Our target was taurine--pyruvate aminotransferase from Pseudomonadota, possibly just one domain of the enzyme. Its site combined helix, strand and loop, with hydrophobic side chains lying among charged ones.

The target sequence was: MAIANLKALRDENHVTNVRDNTGPYLQKTLREVFDNHPLIGEVQGTGLVAALQFAEDKSTRRRFANENELAWRCRTIGFEEGVIIRSTLGRMIMAPALIAGRSELDELVEKTKRAIDRTAKEAGLL

The starting design, a 90-residue minibinder, was: SHMSFEELIGRLKKLVKEIAEELKRQGAPAFAAEFKLYMNDVIQFLKETKAKDPKLVRRYLRLVRKQMSPLLYEGFEYIRRAVEEYYASQ

Computed backbone of the complex, before any changes:
Amino acid sequence: MAIANLKALRDENHVTNVRDNTGPYLQKTLREVFDNHPLIGEVQGTGLVAALQFAEDKSTRRRFANENELAWRCRTIGFEEGVIIRSTLGRMIMAPALIAGRSELDELVEKTKRAIDRTAKEAGLL
Amino acid sequence: SHMSFEELIGRLKKLVKEIAEELKRQGAPAFAAEFKLYMNDVIQFLKETKAKDPKLVRRYLRLVRKQMSPLLYEGFEYIRRAVEEYYASQ
């Protein structure tokens, strides 16, 4: 039982690090990168779970008629860029590993942005 | 013996559930949640591509493994092996 107790303590320490360090860092970084992005209408989330909502018009929050196809295509391009992001309801969902540090989060955000920009270019939106 | 695509998906869902429950029993519920998220992404990828391109699927699995916590590699190996057994049965 000592191995199970040790793993539980390690799990709790990582959860605390997300709450106090890497979660706030990811959320701040996403807003710095995407708040002014022409095709991202909202940055949602907390901790290491985040969503980037595609929007055709940021001011009215009008969504693309084909938002699910756009997000699915972005997920596919993300794979080409070496990042796992999930698509649902016109959103790109990211949930990096519990143990990810700031440098891994920087890489995640950078690759996600490249995927979004490539998706937009492919669709004739940028 | 031949394994259908639907049998593969069912087997993967069962494995994901069993491994996540084992992680919880070992006192790692946050890692169990991480495992489920990544494996649900794998299952979705297989459904969308119908697993028709083994090289593409294998590349996707390598990326998933690279992004997940190393604690989860043993559990992930069950998923990877099930996918390989599917291809071997085709």
């Amino acid at each position: 039982m000592a191995i199970a107790n040790l793993k539980a303590l390690r799990d709790e320490n990582h959860v605390t690090n997300v709450r106090d360090n890497t979660g706030p860092y990811l959320q701040k970084t996403l807003r710095e990168v995407f708040d002014n992005h022409p095709l991202i209408g909202e940055v949602q989330g907390t901790g290491l779970v985040a969503a980037l909502q595609f929007a055709e018009d940021k001011s009215t929050r009008r969504r693309f008629a084909n938002e699910n196809e756009l997000a699915w295509r972005c997920r596919t391009i993300g794979f080409e860029e070496g990042v796992i992001i999930r698509s649902t309801l016109g959103r790109m969902i990211m949930a990096p590993a519990l143990i990810a540090g700031r440098s891994e989060l920087d890489e995640l955000v950078e690759k996600t942005k490249r995927a979004i920009d490539r998706t937009a270019k492919e669709a004739g939106l940028l | 013996s031949h394994m259908s695509f639907e049998e593969l998906i069912g087997r993967l869902k069962k494995l994901v559930k069993e491994i996540a429950e084992e992680l919880k029993r070992q006192g790692a519920p946050a890692f169990a949640a991480e495992f489920k998220l990544y494996m649900n992404d794998v299952i979705q990828f297989l459904k969308e591509t119908k697993a028709k391109d083994p090289k593409l699927v294998r590349r996707y699995l390598r990326l998933v493994r690279k992004q997940m916590s190393p604690l989860l590699y043993e559990g992930f190996e069950y998923i990877r092996r099930a996918v390989e057994e599917y291809y071997a049965s085709q």

Every structure and every outcome here was predicted by computation, and none was measured.

The starting binder laid its second and third helices against the target's F79 and I84, and reached the target's loop residues D11, L98 and I99. Each step edited the working design, meaning the best binder so far.

The first step changed F to N at position 31 and R to M at position 59. Computed binding fell sharply. Binder F31, in helix 2, had nestled among the target's D11, H14, L98 and I99, while R59, in helix 3, had rested on target F79. No reliable complex emerged, perhaps because a small amide could not replace the ring.

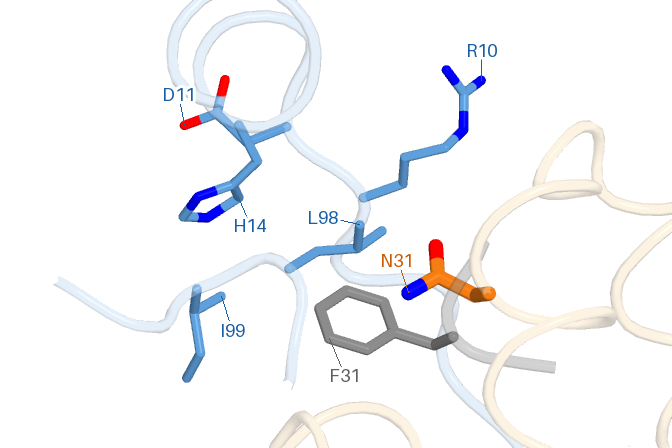
F to N at position 31 is shown near target D11, H14, L98 and I99, with the old side chain gray, the new one orange and target residues blue. The close-ups each come from a single predicted structure, whose polar contacts are dashed; the text goes by what most predictions agree on, which may be fewer bonds.

Next came A to K at position 28 and Y to I at position 60, a pair expected to hurt badly. The binder's loop residue A28 had only grazed target D11, but its Y60 had hydrogen-bonded to target R75 and covered F79 and I84. Losing that ring may have mattered, though the variant could not be placed with confidence.

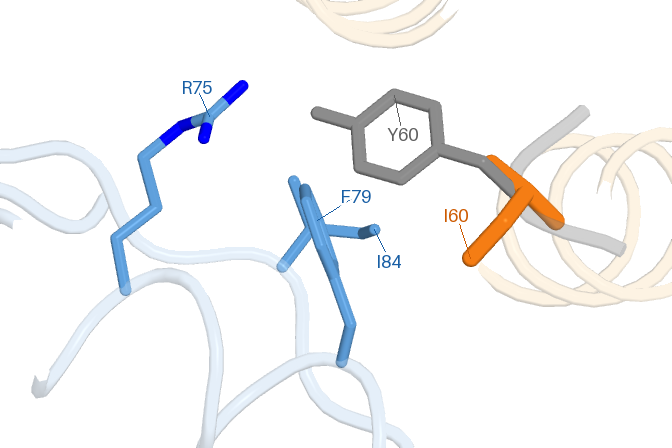
Y to I at position 60 appears beside target R75, F79 and I84.

Step three, G to L at position 27 and E to L at position 48, was expected to reduce affinity greatly. The binding arrangement became uncertain. Leucine could not keep binder E48's salt bridge to target R75, and it may have strained the loop where glycine had sat.

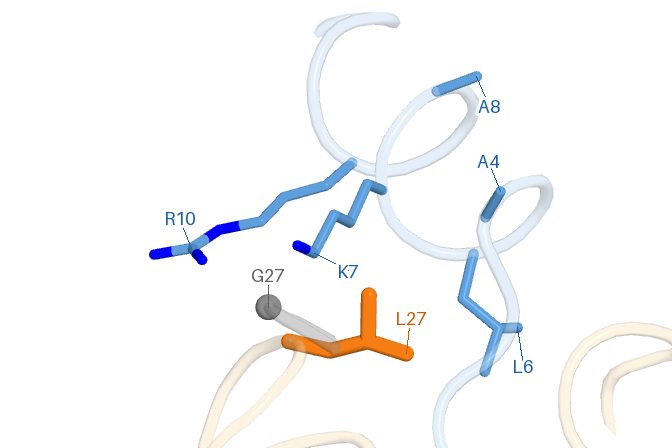
G to L at position 27 is drawn with target L6, K7, A8 and R10.

With P to E at position 29 and F to Y at position 31, computed binding went down. Binder E29 lost proline's faint touch on target D11, and Y31 kept only target L98 of its former neighbours. The added hydroxyl plausibly suited this partly hydrophobic spot poorly.

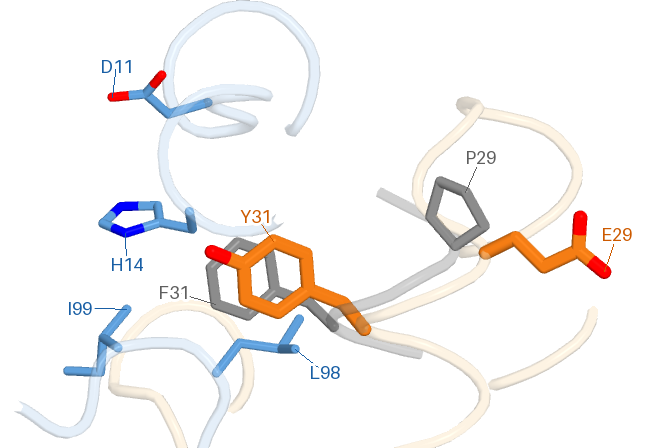
F to Y at position 31 and P to E at position 29 appear with target D11, H14, L98 and I99.

Step five changed E to I at position 34 and S to F at position 69, and predicted affinity dropped steeply. Binder E34 had hydrogen-bonded to the backbone of target L98, which isoleucine's side chain cannot do. Binder S69 had sat against target I99, where a ring may have been too bulky. No dependable pose remained to check either idea.

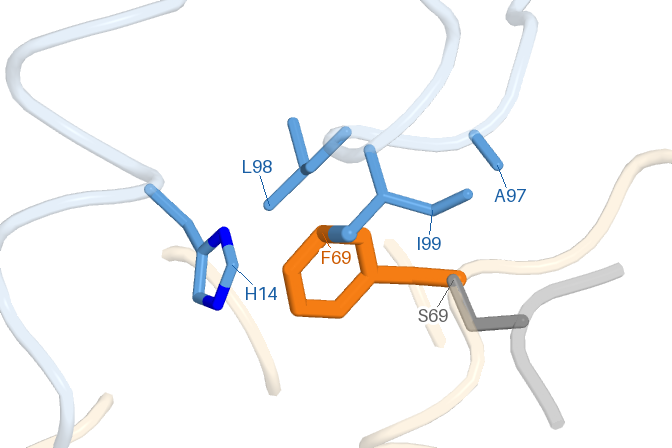
S to F at position 69 is shown with target A97, L98 and I99.

Changing F to E at position 31 and E to F at position 34 was expected to hurt severely. The binder no longer docked convincingly, suggesting that the ring beside target I99 and the hydrogen bond to target L98 could not trade places.

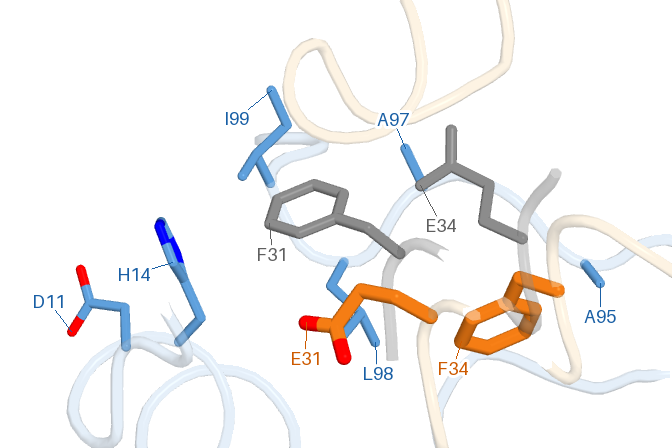
F to E at position 31 and E to F at position 34 appear with target D11, A97, L98 and I99.

Then came A to R at position 30 and F to D at position 31. Computed binding plunged, leaving no trustworthy complex. Both original residues had touched target D11 and L98, so an aspartate here probably sacrificed hydrophobic packing while bringing like charges together.

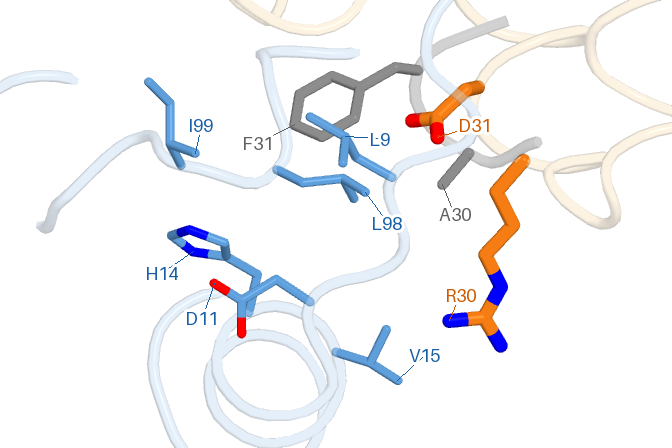
F to D at position 31 and A to R at position 30 are drawn with target D11, H14 and L98.

Step eight, A to E at position 30 and E to A at position 48, was expected to reduce affinity. Binder E30 lost the backbone hydrogen bond to target D11, possibly through charge repulsion. Binder A48 still touched target W72 but could not pair with R75. The starting sequence remained the working design.

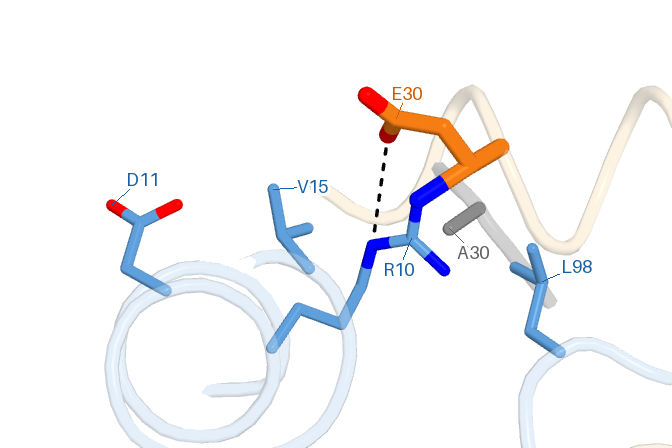
A to E at position 30 appears near target D11 and L98.

Step nine changed L to F at position 37 and L to N at position 71. Computed binding went up, and both edits were carried forward. Binder L37 had only brushed target A95, whereas the larger ring reached target R86, I93, M94 and A95. In helix 4, N71 gained contact with target L9. Either edit could have supplied the benefit.

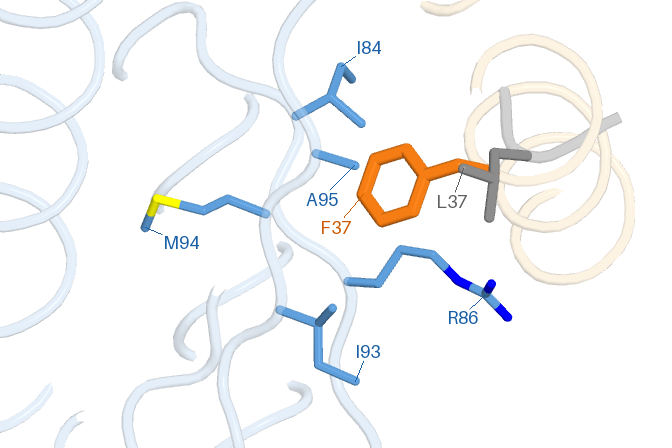
L to F at position 37 is shown with target R86, I93, M94 and A95.

The next pair, L to W at position 15 and Q to Y at position 67, was expected to hurt. In helix 1, W15 added contact with target I3. However, binder Y67 lost glutamine's packing and backbone hydrogen bond with target I84, which may have outweighed that gain.

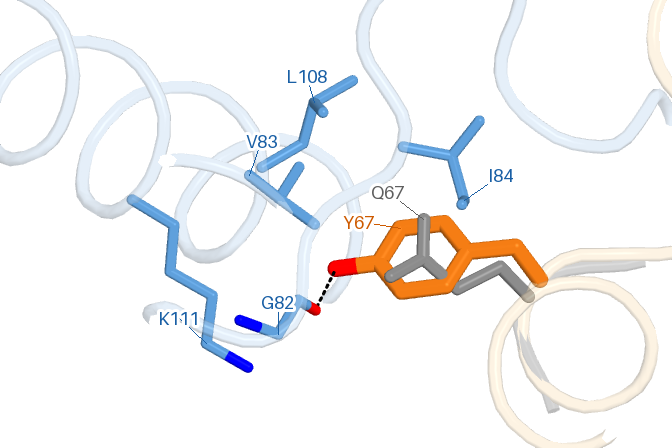
Q to Y at position 67 is drawn with target G82, V83 and I84.

After S to A at position 69 and N to L at position 71, computed binding declined. Binder A69 still touched target I99 but lacked the hydroxyl to bond with the backbone of target L98, and binder L71 let go of target L9. One or both polar residues apparently helped seat this region.

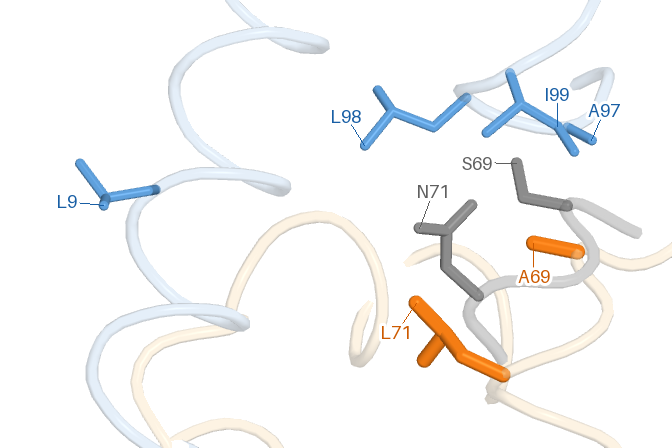
S to A at position 69 and N to L at position 71 appear with target L9, L98 and I99.

Step twelve, Y to I at position 38 and Y to E at position 60, lowered predicted affinity. Binder E60 formed a salt bridge with target R75, yet both positions lost contact with target I84. The new charge pair seemingly could not repay the lost aromatic packing.

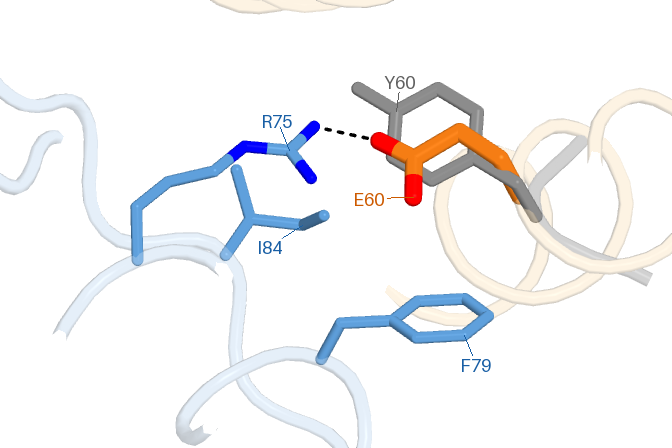
Y to E at position 60 is shown beside target R75, F79 and I84.

Changing A to N at position 28 and E to R at position 34 was expected to reduce affinity drastically. Binder N28 only skimmed the loop where alanine had fitted against target L9 and D11. Binder R34 exchanged the backbone hydrogen bond at target L98 for others at L48, A95 and P96. These longer side chains may have unseated the start of helix 2.

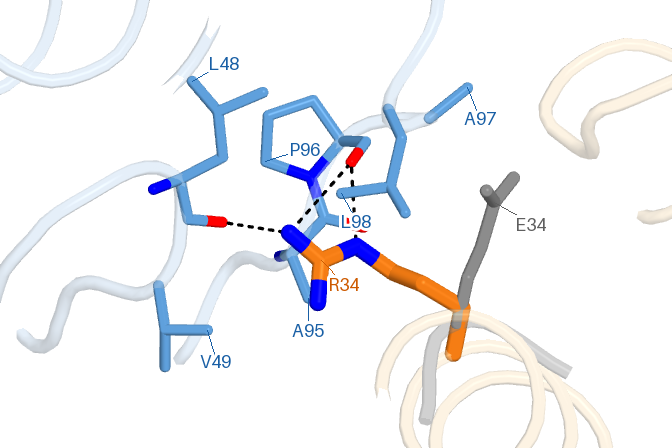
E to R at position 34 appears with target L48, A95, P96 and L98.

Step fourteen changed F to L at position 37 and Y to F at position 60. The pair was expected to enhance affinity and entered the working design. Binder L37 touched only target R86, while F60 kept target F79 and I84 but released R75. Salt bridges returned from binder D41 to target R86 and from binder E48 to target R75, perhaps because the smaller side chains freed those arginines.

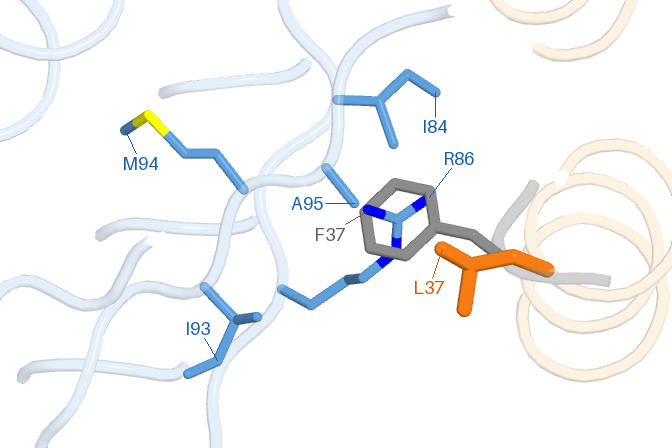
F to L at position 37 is drawn with target R86, I93, M94 and A95.

With Q to N at position 44 and P to S at position 70, computed binding rose, and both edits were kept. Binder position 44 had no lasting contact before or after, and S70 touched target I99 less than proline had. Its neighbour S69, however, gained hydrogen bonds to the backbone of target L98 and I99. Removing proline may have let the binder's loop settle.

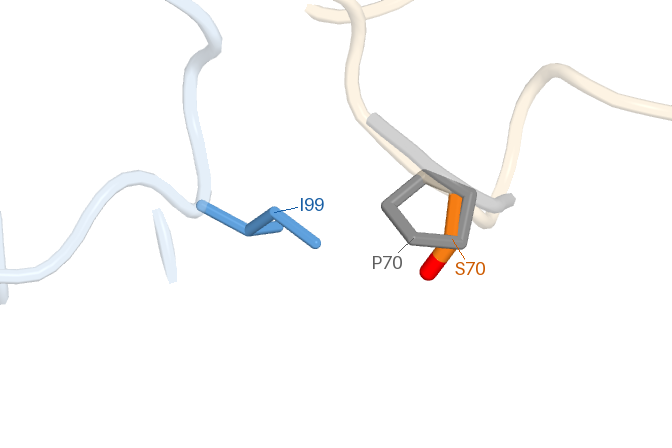
P to S at position 70 is shown beside target I99.

Step sixteen, S to H at position 70 and E to L at position 74, left computed binding essentially unchanged and was not kept. Binder H70 leaned on target I99, but L74 lost glutamate's contact with target L6 and its hydrogen bond to the backbone of K7. Gain and loss possibly cancelled.

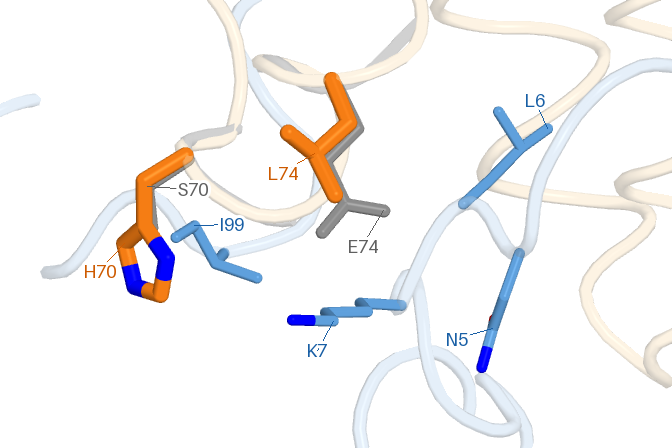
E to L at position 74 and S to H at position 70 appear with target N5, L6, K7 and I99.

The best design came from step fifteen. It differed from the start by N44, F60, S70 and N71, and its predicted binding was far better.

Its sequence was: SHMSFEELIGRLKKLVKEIAEELKRQGAPAFAAEFKLYMNDVINFLKETKAKDPKLVRRFLRLVRKQMSSNLYEGFEYIRRAVEEYYASQ

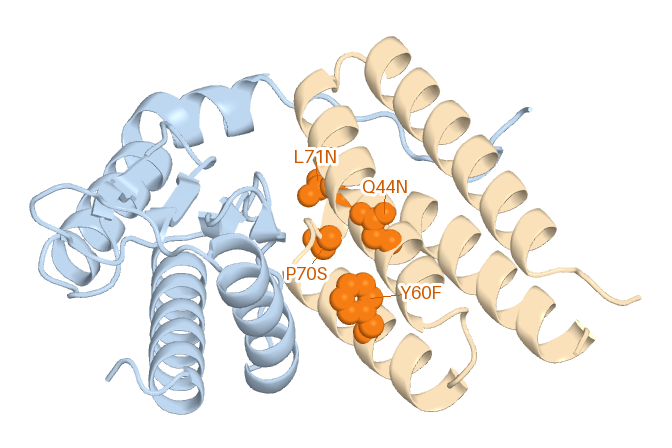
The final complex is shown with the target pale blue, the binder pale orange and the side chains that differ from the start as orange spheres.

So what did this target want? Because the edits came in pairs, single-position lessons remained inferences. The predictions favored phenylalanine at binder position 31, against target L98 and I99, and aromatic rings at binder positions 38 and 60, over target I84 and F79. They favored acidic side chains at binder positions 41 and 48, facing target R86 and R75. They also favored polar side chains that reached the target's backbone, as the binder's E34, Q67 and S69 did, along with binder N71 beside target L9.

The predictions argued against polar or charged replacements at binder position 31, against trading away those backbone hydrogen bonds, and against enlarging the binder's G27, A28 and A30, whose small size seemed to let them lie close to the target's loop around D11.